# Substitutions in a minibinder against a bacterial SnoaL-like protein

The binder covered a mixed surface on a bacterial SnoaL-like domain-containing protein: a helix bearing aromatic and aliphatic side chains, strands offering hydrophobic patches and exposed backbone, and largely polar loops.

Target sequence: MSTAATDEAAVRELHRGFIDANKVGDVAFLKAHMVPGDKLIWDNLNKSVYIGLDHICRLWEYLRYVSGGVPAQVEVWDEQVHVVGDLAWVHAMMRFQADFGPVGKVDMPSRETEIWQRIDGEWKMVHFHCSIHEPEGAEGGL

Starting binder, 83 residues: MSLLDDEDEDEEEEEEEEEAVEKLEKAGAKFMKSYIKSTGKPLTPEYLKLYEKFKEDLVELIMMARRLRRRRRRRRRRRRRRR

Structure prediction before any mutation:
């Protein structure tokens, strides 16, 4: 079994763990598996960019509080995982659905990219990007 | 002026945004009080800005979701009329 195949399986497992953590705002996952400090770049689904692990942990705490602890639904498909040495990237189609109580609900078709780096023998996420994927063509090209 | 034209939808969207902001301000205030209580520390200027940014972002996400639903409804109405 090649090192690349073993690494791909490891990153794929981390990606799935990340998706599961995102459903419930599991900040412990972020602290364990994202690069510490301000190296982490998070391109949020809207216009904002967040820099650093501390700010993303605060964001997930805030969203979990506003949602009253109700888990989000996060569906992913067409996942691709690529590994080159100590660097890996993941791409997936995603549907993010969350209920923020009286504030409202979202149902956002999107695309996401994750960049992982092996640091001191451990894979850490260094970059997250998510953007709206508007499926006008999927609705019949109106 | 027609109550069914695009101007009515713009006014409705503005009211919806204002409602979302008001609700998030209340939730945000409660969250910030909980943070101070649990940590024993006052909010820094950095964190005050950060929590304001979280509120703005969530409002934007809510409004983006509403616009997507309205856009789909308008396209379906136009599609049914083209025959």
């Amino acid at each position: 079994m090649s090192t690349a195949a073993t690494d791909e399986a490891a990153v794929r497992e981390l990606h799935r763990g990340f998706i599961d953590a995102n459903k419930v705002g599991d900040v412990a996952f972020l602290k364990a598996h994202m690069v510490p400090g301000d190296k982490l770049i998070w391109d949020n689904l809207n216009k904002s960019v967040y820099i650093g692990l501390d700010h993303i942990c605060r964001l997930w705490e805030y969203l979990r509080y506003v949602s009253g602890g109700v888990p989000a639904q996060v569906e992913v498909w067409d996942e691709q995982v690529h590994v080159v040495g100590d660097l890996a990237w993941v791409h997936a189609m995603m549907r993010f659905q969350a209920d923020f109580g009286p504030v409202g609900k979202v149902d956002m078709p999107s695309r996401e990219t994750e960049i992982w780096q092996r640091i001191d023998g451990e894979w850490k996420m260094v970059h997250f990007h998510c953007s709206i994927h508007e499926p006008e063509g999927a609705e019949g090209g109106l | 002026m027609s109550l069914l034209d695009d101007e009515d939808e713009d006014e409705e969207e503005e009211e919806e945004e204002e409602e979302a902001v008001e609700k998030l301000e209340k939730a945000g205030a409660k969250f910030m009080k909980s943070y101070i209580k649990s940590t024993g520390k006052p909010l820094t200027p950095e964190y005050l800005k950060l929590y304001e940014k979280f509120k703005e972002d969530l409002v934007e996400l809510i409004m983006m979701a509403r616009r997507l639903r309205r856009r789909r409804r308008r396209r379906r109405r136009r599609r049914r009329r083209r025959r």

The binder's first helix lay against target Y62, Y65 and V103, while its second ran from target H55 past N46 to E134. All structures and binding outcomes here were computed, not measured.

## K30R, L58F, L61K and L68F

This variant likely bound far more loosely than the starting design. Binder positions 58, 61 and 68 lost packing on target V66, N46 and M108, respectively. Placing a charged lysine against target L45 and V106 was plausibly costly, although L61K was never tested alone.

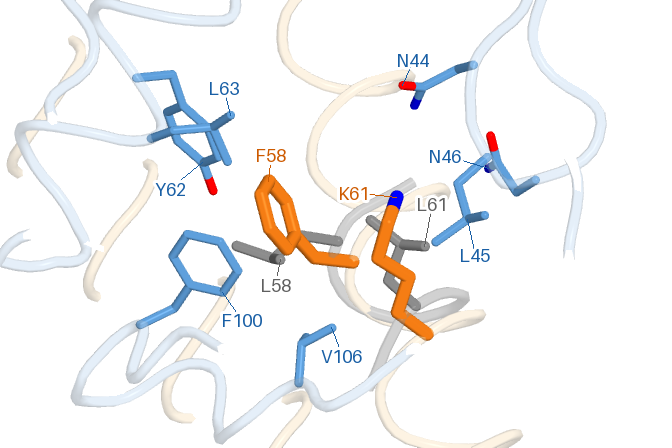
L58F and L61K near target L45, N46, L63 and F100, with old side chains gray, new ones orange and target residues blue. Only one of the repeated predictions is pictured each time, with dashes for its possible hydrogen bonds; the description keeps to bonds found in a majority of the models.

## K53Q

Modelled binding after K53Q moved neither up nor down. Glutamine still rested on target Y50 and traded a hydrogen bond to the target's V49 backbone for one to S48, apparently an even exchange.

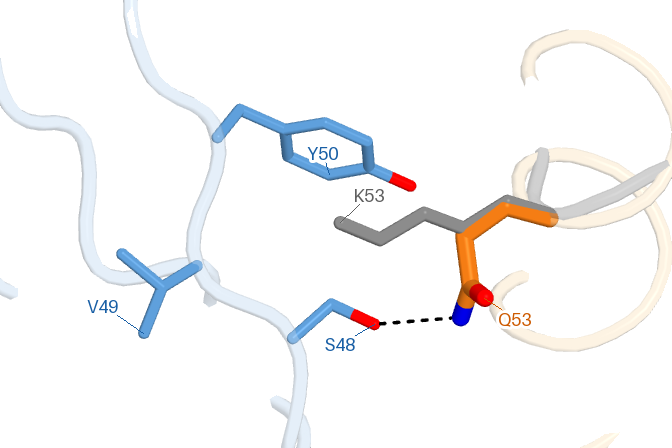
K53Q beside target S48, V49 and Y50.

## L24M, L50Y, L58F and L61W

The predicted effect of these substitutions was strongly negative. Binder W61 reached six target residues, including F96 and F100, but hydrogen bonds to target V49, D54 and H55 disappeared. The added bulk may have unseated the second helix.

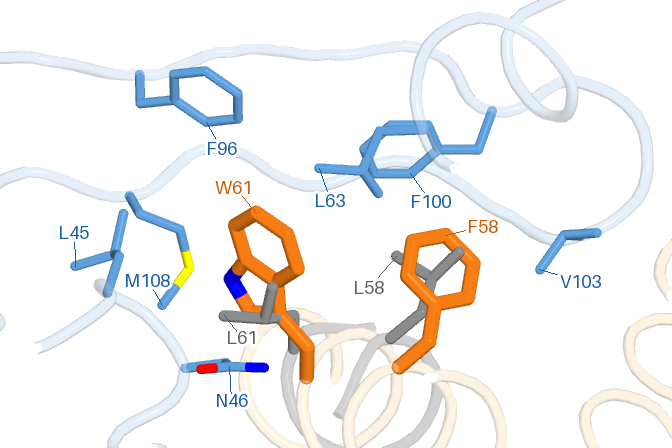
L61W and L58F among target L45, L63, F96 and F100.

## L50G, E60R, R69V and R79I

Relative to the starting design, this variant probably bound far worse. Glycine removed the leucine side chain that had nestled against target Y50, H55 and R58, and it also tends to destabilize helices. Binder R60 lost packing on target N46 and K47. Either change could have contributed, whereas binder positions 69 and 79 had little or no contact to lose.

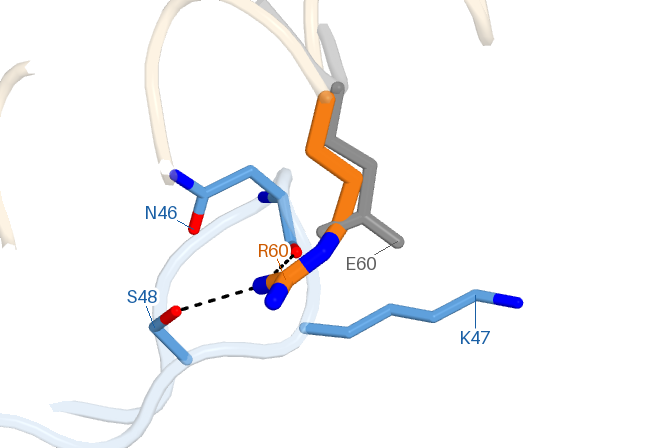
E60R beside target N46, K47 and S48.

## R75Q

The computed outcome for R75Q was a wash. Arginine had only grazed target E136, E139 and L142, so glutamine's lack of lasting contact presumably sacrificed little.

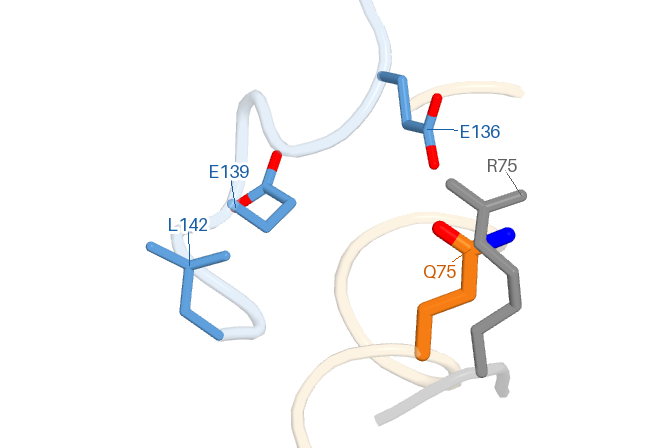
R75Q near target E136, E139 and L142.

## A65T

Following A65T, predicted binding was enhanced. Threonine kept alanine's contact with target V106, added packing on target D107 and hydrogen-bonded to its backbone. A small side chain offering both a methyl and a hydroxyl seemed well suited to this strand. A65T was carried forward in the best design so far.

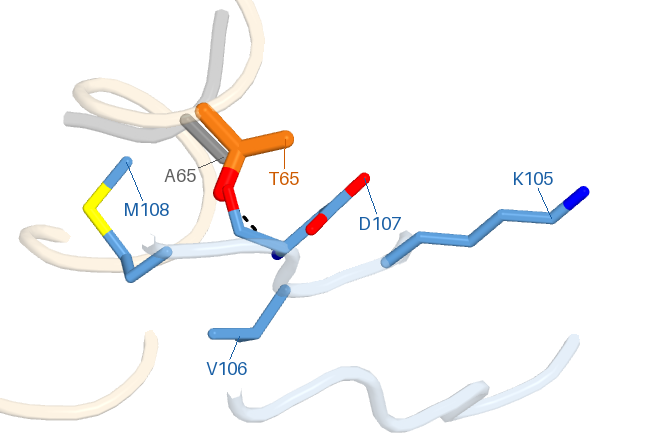
A65T beside target V106, D107 and M108.

## F31Y

With F31Y, binding was likely looser than in the best design so far. The ring stayed against target Y62 and Y65 but left E61, and binder Y47 lost its hydrogen bond to target D54. Accommodating the hydroxyl may have shifted the helices.

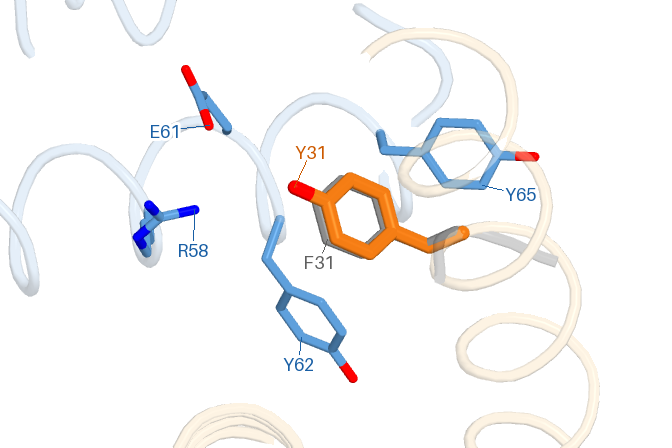
F31Y near target E61, Y62 and Y65.

## E46A, K53E, I62W and R69K

In the model, these substitutions moved binding sharply downward. Binder positions 46 and 53 lost hydrogen bonds to target H55 and V49, and position 69 lost a salt bridge with target D107. Tryptophan's new hydrogen bond to the target's V103 backbone apparently could not compensate, though no single cause was isolated.

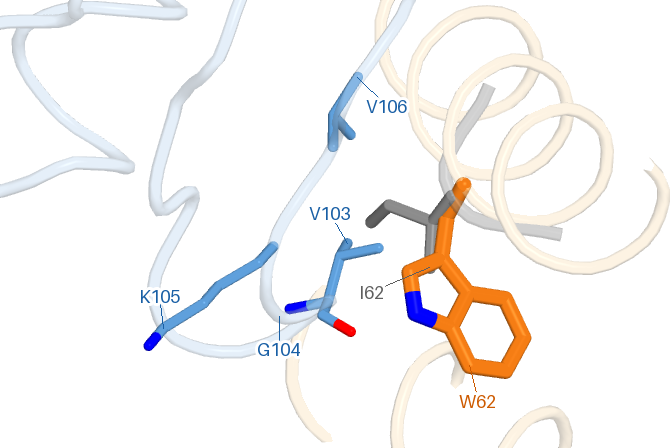
I62W beside target V103, G104 and K105.

## F54W

The expected effect of F54W on binding was negative. Tryptophan touched the same target residues as phenylalanine (Y50, R58, L59 and Y62), while binder Y47 lost its hydrogen bond to target D54. The larger ring perhaps disturbed its surroundings without finding new partners.

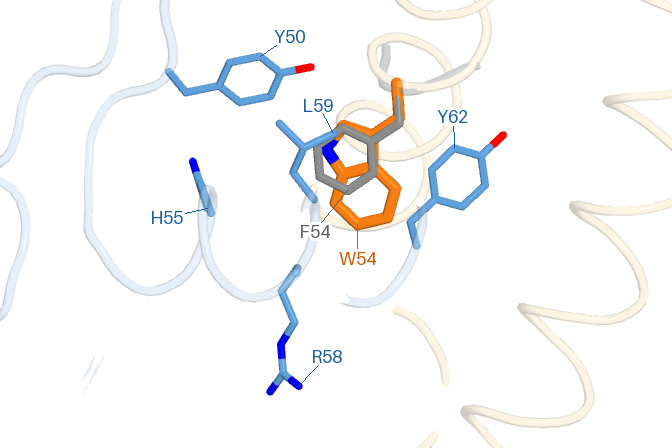
F54W among target Y50, R58, L59 and Y62.

## F54Y, E60S, M64E and R69K

This variant probably bound about as well as the best design so far. Tyrosine preserved the ring's packing and added hydrogen bonds to the target backbone at H55 and L59. The other substitutions gave up salt bridges with target K47 and D107 and packing on M108, so gains and losses may have cancelled.

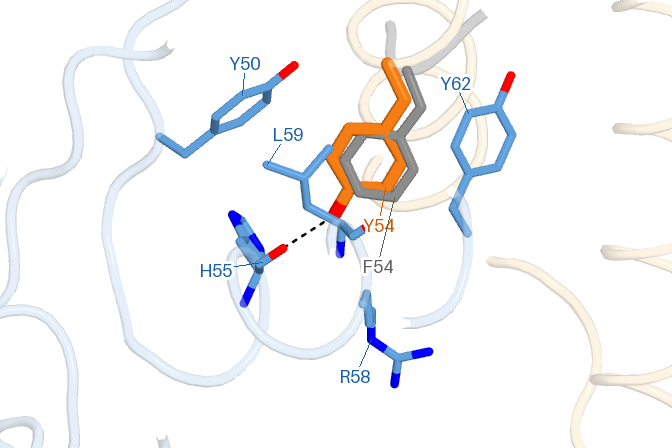
F54Y among target Y50, H55, L59 and Y62.

## K30R

K30R brought neither a predicted gain nor a loss. Arginine lay against target Y65 just as lysine had, suggesting that the first variant's decline came from its other substitutions.

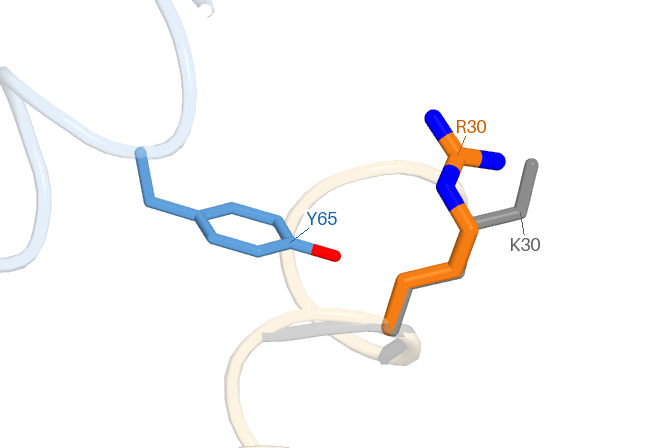
K30R beside target Y65.

## L24A, G28S, F31Y and I62V

After these substitutions, modelled binding was enhanced. Binder S28 hydrogen-bonded to target Y62, which glycine had scarcely reached. Binder A24 let go of target V66, but binder A27 picked it up, and binder S34 met target Y65. Valine retained isoleucine's contacts with target V103 and G104.

Smaller side chains may have let the first helix settle differently, but the credit belonged to the group, especially as F31Y alone had been unfavorable. All four joined A65T in the best design so far.

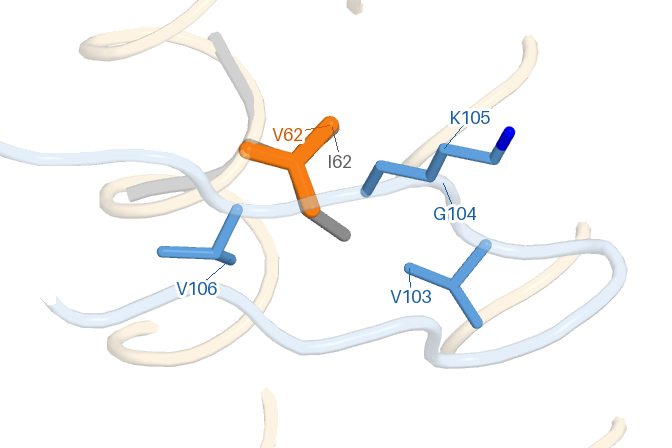
I62V beside target V103, G104 and V106.

## E60S

The E60S variant was likely on par with the best design so far. Serine kept the hydrogen bond to target N46 but lost glutamate's packing and its salt bridge with target K47, which therefore seemed dispensable.

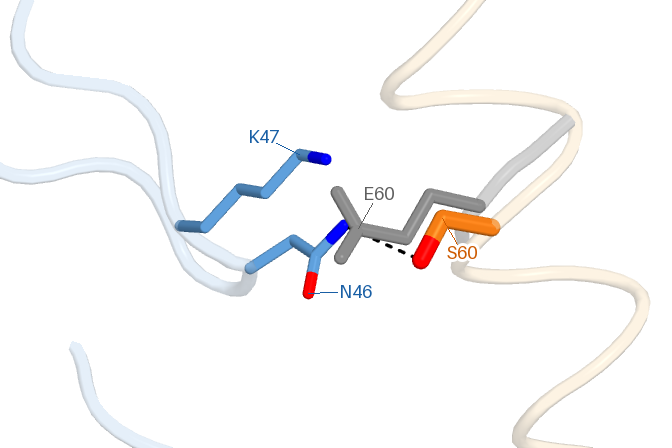
E60S beside target N46 and K47.

## S28P

Per the model, binding fell steeply after S28P. The hydrogen bond to target Y62 vanished, as did the contact between binder S34 and target Y65. Proline lacks the backbone hydrogen that a helix needs, so distortion of the first helix may have mattered more than the missing hydroxyl.

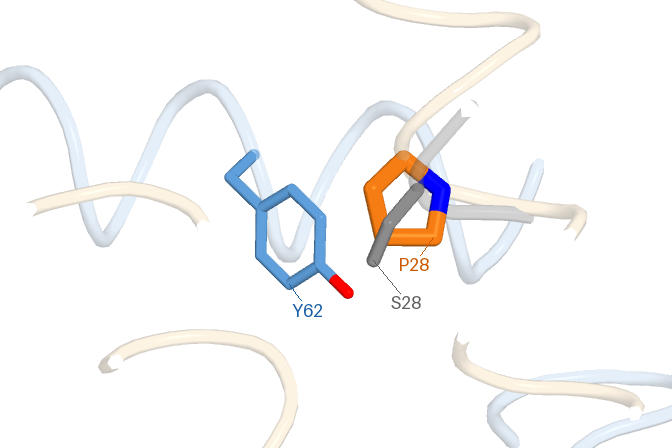
S28P beside target Y62.

## A24I, S34T, L68F and R75Y

The computed effect of this set was negative. Binder I24 still touched target V103, but binder T34 only brushed target Y65. Phenylalanine exchanged target P109 for M108, and tyrosine replaced a salt bridge to target E134 with packing on E139. These contributions could not be separated.

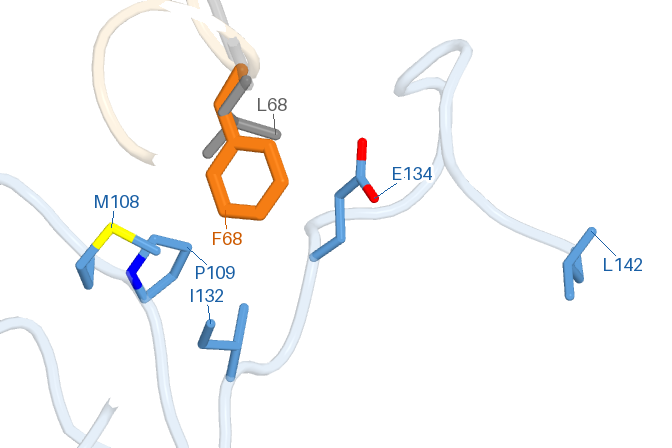
L68F among target M108, P109 and E134.

## A24S, E46Q, L58V and R72K

Relative to the best design so far, this variant probably bound the same. Serine stayed on target V103, and valine kept leucine's contacts with target F100 and V103. Binder position 72 lost its salt bridge with target E134, and binder S28 its hydrogen bond to target Y62, suggesting that neither was essential.

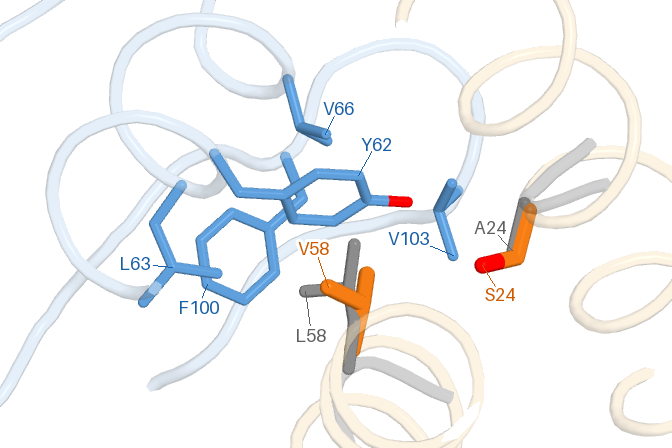
L58V and A24S near target Y62, F100 and V103.

## A27T, K30E, E46I and R75Y

The predicted outcome here was a wash. Threonine maintained contact with target V66, while binder E30 drew away from target Y65. Isoleucine removed both a hydrogen bond to target H55 and a like charge near target D54, possibly a balanced trade. Binder Y75 met target L142 instead of pairing with E134.

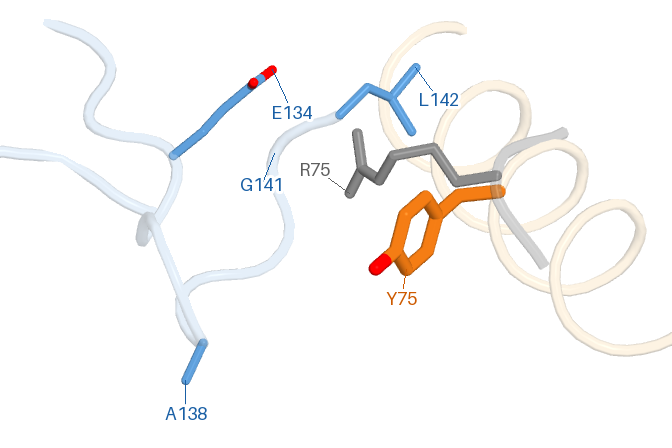
R75Y near target E134, A138 and L142.

## What this target wants from a binder

The best design overall carried L24A, G28S, F31Y, I62V and A65T. It was predicted to bind better than the start, with a confidently modelled interface.

Final binder: MSLLDDEDEDEEEEEEEEEAVEKAEKASAKYMKSYIKSTGKPLTPEYLKLYEKFKEDLVELVMMTRRLRRRRRRRRRRRRRRR

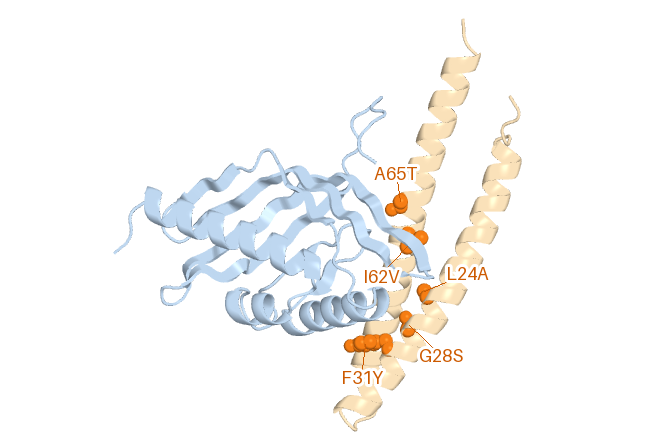
The final complex, with the target pale blue, the binder pale orange and side chains that differ from the start as orange spheres.

The predictions favored a hydrophobic face on the binder's second helix: L50 and F54 against target Y50 and R58, followed by moderately sized L58, L61, V62 and M64. Binder D57 hydrogen-bonded to target N46, S48 and Y50, although it was never varied. The only gain traced to one substitution came from threonine at binder position 65, which reached the target's D107 backbone.

On the first helix, the predictions favored small residues at positions 24, 27 and 28 together with an aromatic ring at 31, facing target Y62, Y65, V66 and V103. Binder positions 30, 53, 60 and 75 each tolerated a different polar side chain.

The predictions argued against proline at binder position 28 and tryptophan at 54. Less certainly, because these came only in groups, they disfavored glycine or tyrosine at 50, lysine at 61, and large aromatic rings at 58, 61, 62 and 68.